A binder for this site on an acylphosphatase from Alphaproteobacteria has to satisfy several kinds of chemistry at once. A helix lies beside beta strands, and the surface they form mixes greasy leucines and valines with acidic side chains and polar backbone groups. Burying the greasy parts is generally favorable, while a polar group that loses its water needs a new partner.

The target sequence: MTCLRVHVHGLVQGVGFRDFLMQSAGHHKLDGWVRNRADGSVEALVSGPTKAVELFVSHATQGPQGAKVSAVDLHNSEPPKDKGFIRRPSI

The starting binder, a nanobody: QVQLQESGGGLVQPGGSLRLSCAASGYTYSSYAMNWVRQAPGEGREWVSGIIEIVDLAYYADSVKGRFTIARDNVKNTLYLLMDSLKSDDTAVYYCARSERWSKDPSLIPYWGQGTQVTVSS

Folding the sequences together gives this model.
């Protein structure tokens, strides 16, 4: 079981990135959330089986069509309180 | 401070193989990424492959997928690039490079070795 905080940088907002990550998390039954940040990045918390989290990270480095991912930050984090993967308000 | 020393370059015929090594010092473990980046004469730097240490995931440029393998030996603190089925287009100086985050953009990678020359020629 692995829980990561993920920050995706680049041309990543306004291109369907959050929906892309929500689809990846839903397919693998991952818990967490995704949101846009004011600095133009996409932030996520992802929790679940280690191999499923690795696939989510792989999708985050690629992004959907139209995205240009320049960098990804990864940090170990505390798991979410609730099950499911949700879209959080932008901050 | 991170120090990176590449080795293993040389002259090889098309279809041949080489193993590049990068000895790293000044780091023990981290959420950092290690990369191979190459630069052909008169060309910009091209990201080739990287490994994200926190998730132990390897990534490859499309031009090298299926031919190159990146590997890491944490005991020896060494990064490898196993290059098979080499083509003339692979001729370049190969750099080991380290960053605080995963990135395919060489301009965002702060720590570099001196490079090792790989020449693929008949």
């Amino acid at each position: 079981m692995t829980c990561l905080r993920v920050h995706v940088h680049g041309l990543v907002q306004g291109v369907g990135f959050r929906d892309f990550l929500m689809q990846s998390a839903g397919h693998h039954k991952l818990d967490g959330w995704v949101r846009n940040r004011a600095d133009g990045s996409v932030e996520a918390l992802v929790s679940g089986p280690t191999k499923a989290v690795e696939l989510f990270v792989s999708h985050a480095t690629q992004g959907p069509q139209g995205a240009k991912v320049s960098a990804v930050d990864l940090h170990n984090s505390e798991p979410p309180k609730d099950k499911g993967f949700i879209r959080r308000p932008s901050i | 401070q991170v120090q990176l020393q590449e080795s293993g370059g040389g002259l090889v015929q098309p279809g041949g193989s080489l193993r590049l090594s990068c000895a790293a010092s000044g780091y023990t473990y981290s959420s950092y990424a290690m990369n191979w980046v190459r630069q052909a004469p008169g060309e910009g730097r091209e990201w080739v492959s990287g490994i994200i240490e926190i998730v132990d995931l390897a990534y490859y440029a499309d031009s090298v997928k299926g031919r190159f393998t990146i590997a890491r030996d944490n005991v020896k603190n060494t990064l490898y690039l196993l290059m098979d089925s080499l083509k003339s287009d692979d001729t370049a100086v190969y750099y080991c490079a380290r960053s605080e985050r995963w990135s395919k953009d060489p301009s965002l990678i702060p720590y570099w070795g001196q490079g090792t020359q790989v020449t693929v020629s008949s």

All structures and outcomes here are computed by a prediction model rather than measured, so real binding may differ. Numbering runs sequentially along each chain and follows no antibody scheme.

At the start, the binder's CDR2 loop lays I52, I54 and V55 on the target's strands, and L57 and Y59 on its helix. From CDR3, R101, W102 and S103 follow the target strand from S70 to D73.

Would a mutant with K to R at position 104 outcompete the starting design?

Prediction: Plausibly not; they look evenly matched. The CDR3 lysine only grazes target S70, and the arginine only grazes target T61 and Q62. Both offer a long, positive side chain at the rim, which may be why little changes. The starting design stays.

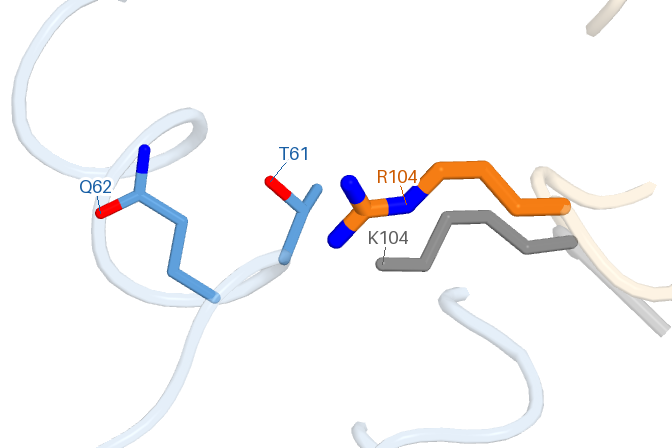
K to R at position 104, with the old side chain in gray, the new one in orange, and target T61 and Q62 in blue. These views use one predicted model apiece and draw its polar contacts as dashes; the text follows the consensus of the predictions, so the two can differ.

What is the binding outcome of R to F at position 101 together with W to I at position 102?

Prediction: A large expected reduction. Binder R101 forms a salt bridge with target D73, while W102 rests on target T61 and V72 and makes a backbone hydrogen bond with V72. The mutant cannot be placed reliably on the target. It loses a charge and a large ring system at once, so the blame cannot be divided.

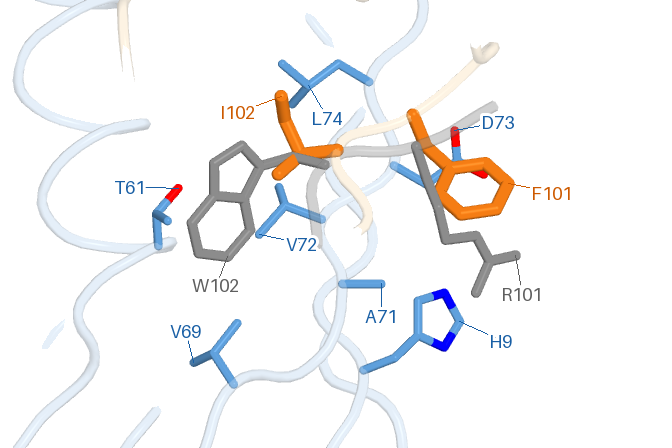
R to F at position 101 and W to I at position 102, near target T61, A71, V72 and D73.

Would you expect V to K at position 55, plus R to N at position 101, to destabilize the complex?

Prediction: Yes, the modelled complex is likely much less stable, and no dependable pose emerges. Lysine brings a charge to where binder V55 touches the greasy target L4, and neutral asparagine cannot keep the salt bridge to target D73. Either could be costly.

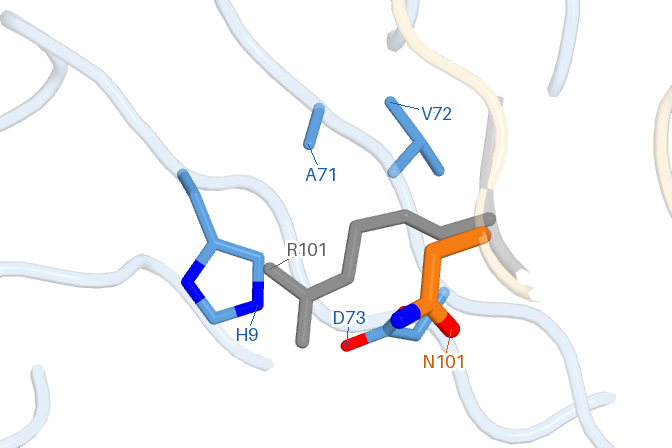
R to N at position 101, laid onto the earlier design's pose beside target H9, A71, V72 and D73.

How does V to L at position 55 compare with the best design so far?

Prediction: It probably matches it. Leucine keeps the contact with target L4 and reaches E54 and V57 on the target's helix, while binder Y59 gains a hydrogen bond to target S58. There seems to be room for a larger hydrophobic residue, but the added contacts bring no clear benefit, and valine stays.

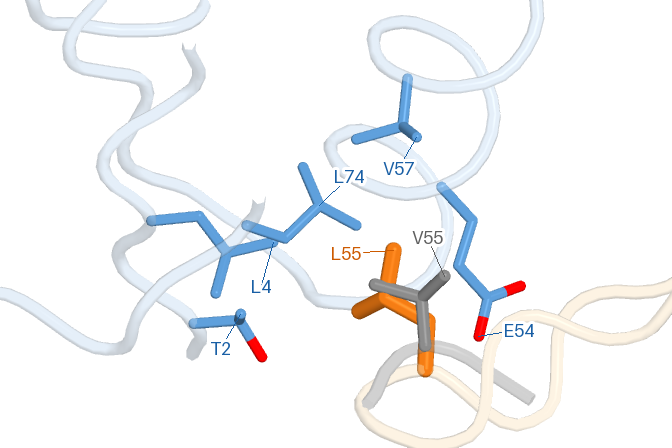
V to L at position 55, among target L4, E54, V57 and L74.

Is binding impaired by W to L at position 102?

Prediction: Yes, predicted binding is severely impaired. This time the tryptophan is the only residue changed, and the binder again finds no convincing position. Leucine is hydrophobic too, but probably too small to cover target T61 and V72 as the broad indole ring does.

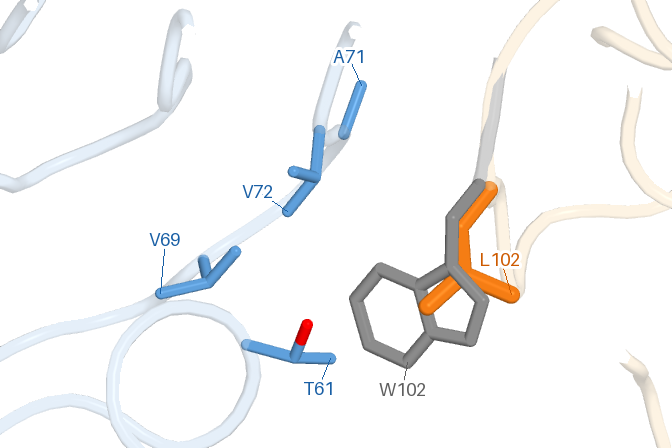
W to L at position 102, with target T61, V69, A71 and V72.

Would a mutant with Y to G at position 32 be preferred for engaging the target?

Prediction: Yes, it is predicted to bind better. Neither residue at this CDR1 position makes lasting contact with the target, although binder V55 now touches target E54. Removing a bulky ring may let neighboring loops settle differently, but that is only an inference. G32 is carried forward.

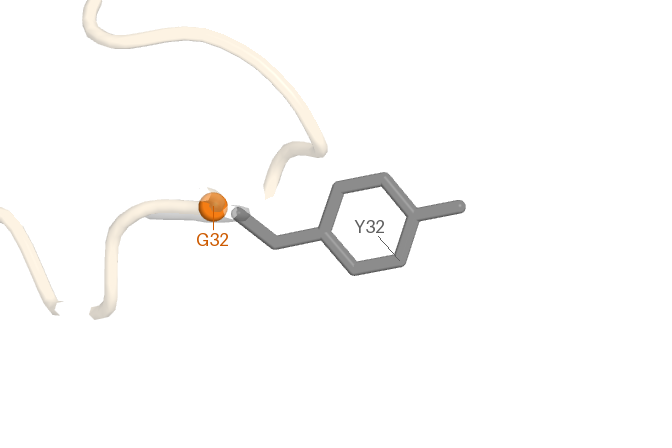
Y to G at position 32, with no target residue close enough to draw.

Would I to H at position 54 let the binder outcompete the best design so far?

Prediction: No, plausibly it would lose by a wide margin. Binder I54 nestles among target L4, L74, H75 and N76, and with histidine the pose becomes uncertain. A flat, polar ring is probably a poor replacement for a branched hydrocarbon beside those leucines.

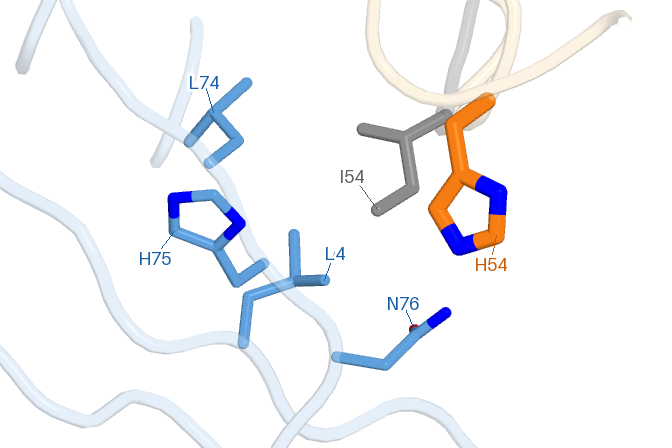
I to H at position 54, laid onto the earlier design's pose with target L4, L74, H75 and N76.

What happens to binding with G to Y at position 32 and W to F at position 102?

Prediction: A steep computed reduction, with no trustworthy pose. The first substitution undoes the earlier gain, and the second shrinks the ring that lies on target T61 and V72. Since the starting design holds its pose with Y32, phenylalanine is the likelier cause, suggesting that an aromatic ring alone is not enough.

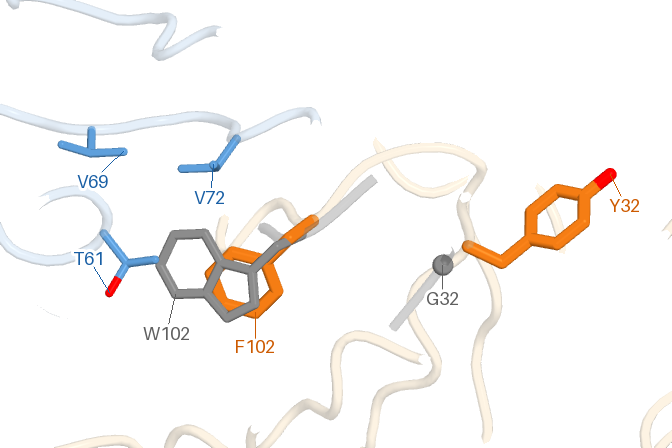
G to Y at position 32 and W to F at position 102, with target T61, V69 and V72.

Would you expect L to Q at position 57 and S to W at position 103 to destabilize the complex?

Prediction: Yes, strong destabilization is expected, and the binder's placement is unresolved. Binder L57 leans on target V57 and S58, while S103 hydrogen bonds to the backbone of target S70. Glutamine may be too polar for the helix contact, or tryptophan too bulky beside the strand; this mutant cannot tell us which.

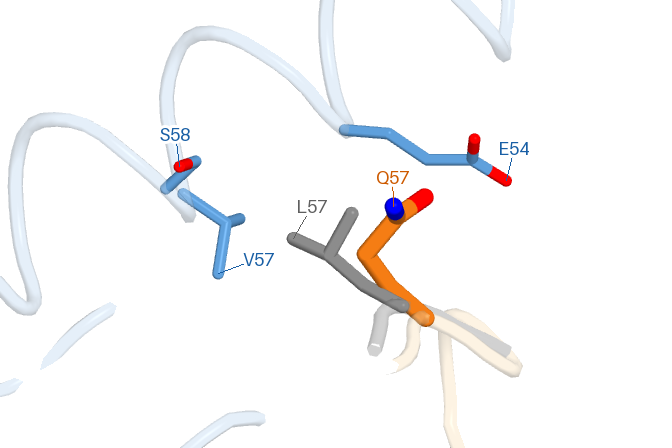
L to Q at position 57, beside target E54, V57 and S58.

How does W to M at position 102 measure up against the best design so far?

Prediction: It probably underperforms badly, and it yields no reliable pose. Methionine is flexible and greasy but has no broad, rigid face for target T61 and V72. The backbone hydrogen bond to V72 does not require tryptophan in principle, though the ring may hold the loop where that bond can form.

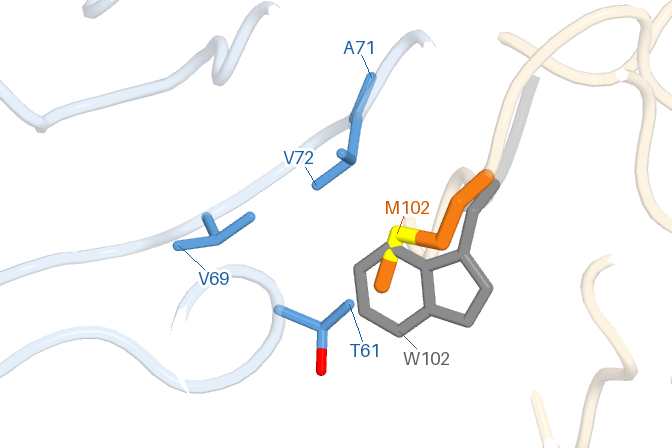
W to M at position 102, with target T61, V69, A71 and V72.

Is binding impaired by K to R at position 104, now that the binder carries G32?

Prediction: No, it is predicted to be preserved. Lysine brushes target S70, and arginine brushes target T61, V69 and S70. As before, the larger charged group finds no firm partner, and lysine stays.

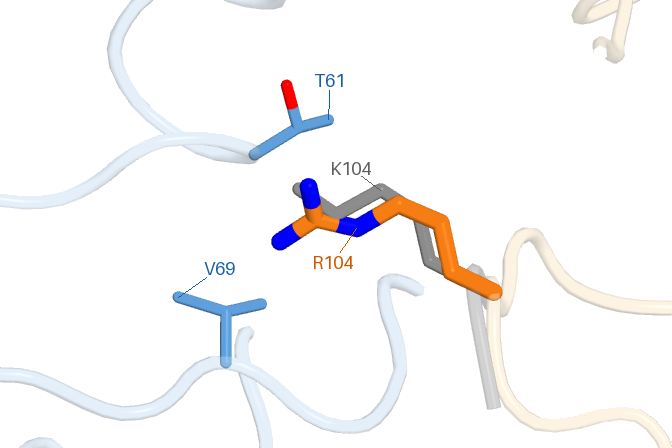
K to R at position 104, near target T61 and V69.

Would a mutant with A to T at position 58 and P to V at position 106 be preferred over the best design so far?

Prediction: Yes, its modelled binding is better. Position 58 in CDR2 and position 106 in CDR3 have no persistent target contact before or after, so contacts do not explain the gain. Either substitution might adjust the shape of its loop. Both are carried forward.

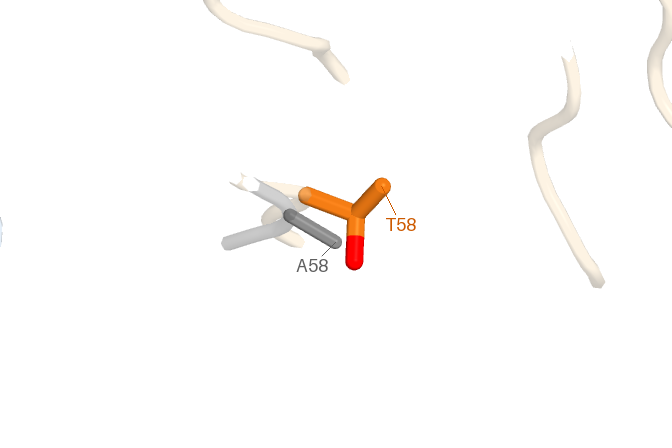
A to T at position 58, with no target residue near enough to show.

Would S to L at position 103 produce a mutant that outcompetes the best design so far?

Prediction: Yes, plausibly it would, and by a lot. The serine's hydrogen bond to the backbone of target S70 disappears, and leucine only skims target S70 and A71. Binder L108 also loses its contact with S70.

The gains appear next door. Binder K104 forms a backbone-to-backbone hydrogen bond with target S70, W102 adds packing on target A71, and R101 hydrogen bonds to target H9. Leucine seems to help CDR3 pair more fully with the strand, even though it touches little itself. L103 is carried forward.

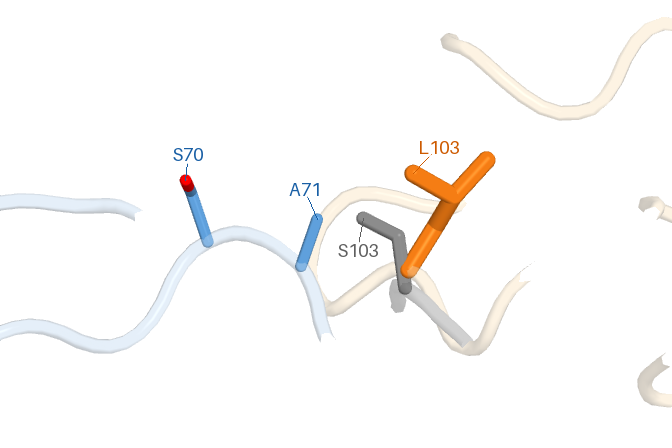
S to L at position 103, beside target S70 and A71.

What is the binding outcome of Y to L at position 59 combined with R to N at position 101?

Prediction: A large predicted reduction. Binder Y59 packs against target T61 and hydrogen bonds to it, whereas leucine just reaches target S58. Binder N101 still hydrogen bonds to target D73, but gives up the salt bridge and the contacts with target H9 and A71. Binder W102 loses A71 as well. Both substitutions remove interactions, so neither can take all the blame.

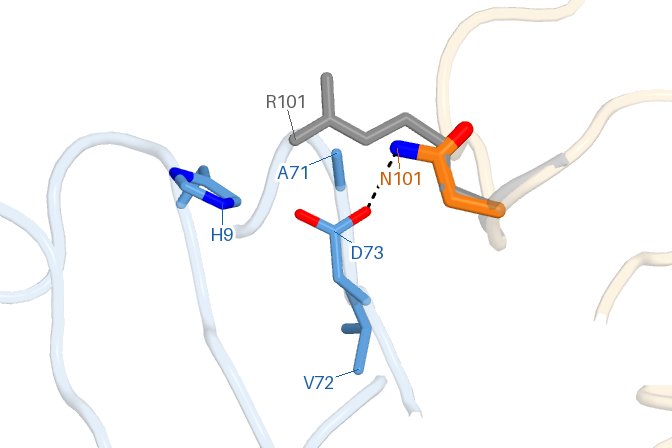
R to N at position 101, with target H9, A71, V72 and D73.

Would you expect L to A at position 57 to destabilize the complex?

Prediction: Yes, the computed complex is likely less stable. Leucine covers target V57 and S58, while alanine touches target E54 instead. Binder Y59 picks up target S58 but loses its hydrogen bond to T61. A methyl group is probably too small to seat CDR2 in the same way on the helix.

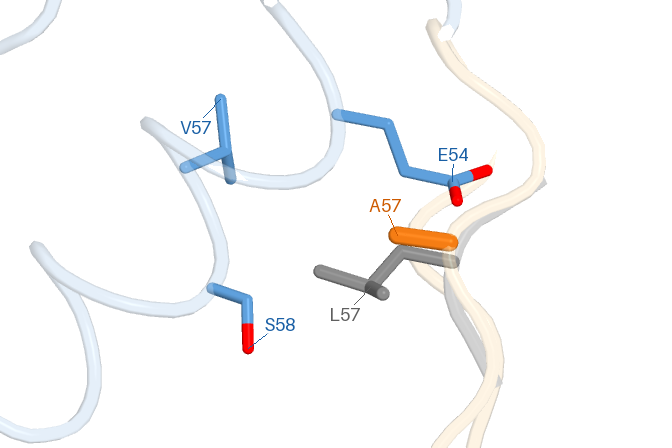
L to A at position 57, beside target E54, V57 and S58.

How does D to R at position 56 compare with the best design so far?

Prediction: It probably matches it. Turning a negative charge positive near target E54 sounds attractive, but both side chains make only glancing contact with it. Water may screen the charges at this edge of CDR2. The binder keeps D56.

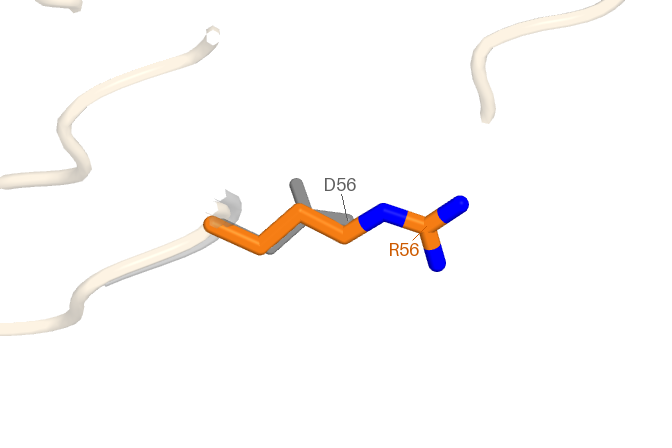
D to R at position 56, with no target residue close enough to appear.

Is binding impaired by S to D at position 31?

Prediction: No, it is expected to hold steady. The CDR1 serine hardly reaches target L74, while aspartate forms a hydrogen bond with target H75. That bond may only repay the cost of taking water away from the acid. The substitution is not kept.

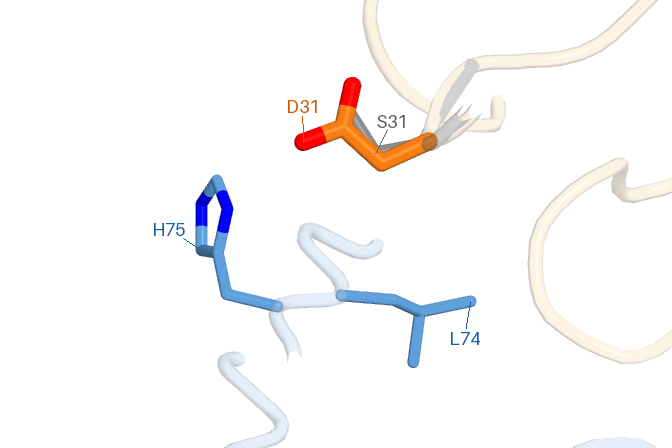
S to D at position 31, near target L74 and H75.

Would a mutant with I to W at position 54 be preferred for engaging the target?

Prediction: No, the best design so far is predicted to bind far better. Isoleucine's packing against target L4, L74, H75 and N76 dwindles to a light touch on N76. Together with the histidine result, this suggests that the patch selects for shape and accommodates rings poorly.

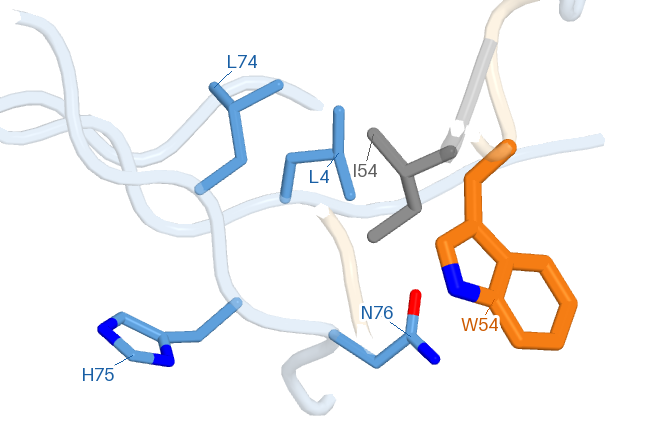
I to W at position 54, with target L4, L74, H75 and N76.

Would a mutant with Y to T at position 59 outcompete the best design so far?

Prediction: Plausibly not; the two look about level. Threonine gives up the packing and hydrogen bond with target T61 and makes no lasting contact of its own, at no evident cost. This points toward the loss of binder R101 in the earlier double mutant at positions 59 and 101, though leucine and threonine need not behave alike. Y59 stays.

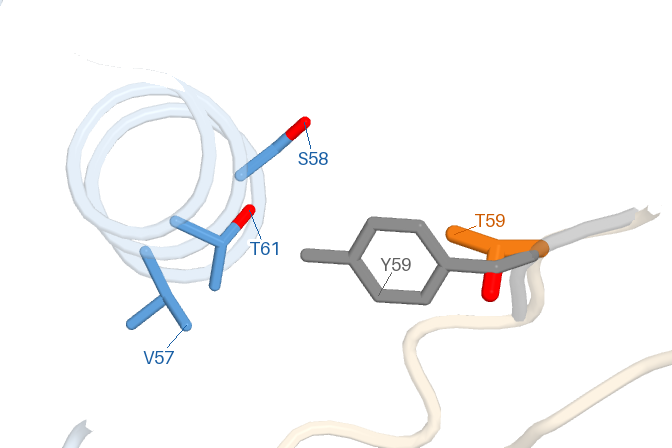
Y to T at position 59, near target V57, S58 and T61.

The best design overall carries Y to G at position 32, A to T at position 58, S to L at position 103 and P to V at position 106. It is predicted to bind far better than the start, with a confidently modelled interface.

Its sequence: QVQLQESGGGLVQPGGSLRLSCAASGYTYSSGAMNWVRQAPGEGREWVSGIIEIVDLTYYADSVKGRFTIARDNVKNTLYLLMDSLKSDDTAVYYCARSERWLKDVSLIPYWGQGTQVTVSS

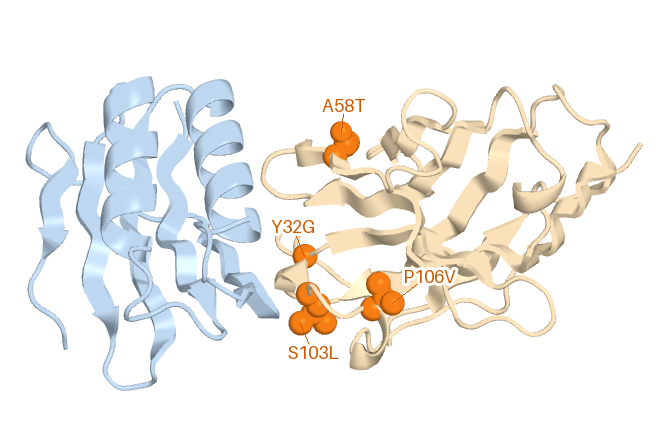
The whole final complex, with the target in pale blue, the binder in pale orange and side chains that differ from the start as orange spheres.

The predictions favor a binder whose CDR3 pairs with the target's strand, using the backbones of W102 and K104 to hydrogen bond to target V72 and S70. Position 102 wants tryptophan over target T61, A71 and V72, as every mutant with something smaller fares far worse. Arginine at 101 suits target D73 and H9, although it is never replaced on its own. Leucine is favored over serine at 103, apparently for what it lets its neighbors do.

In CDR2, the predictions favor branched hydrophobic side chains: isoleucine at 54 against target L4 and L74, valine or leucine at 55, and leucine at 57 on the helix. Away from direct contact, they favor G32 and the pairing of T58 with V106. The single substitutions tried at binder positions 31, 56, 59 and 104 make little difference. The changes to avoid are shrinking W102, putting a ring at 54, trimming L57 to alanine and, probably, removing the positive charge at 101.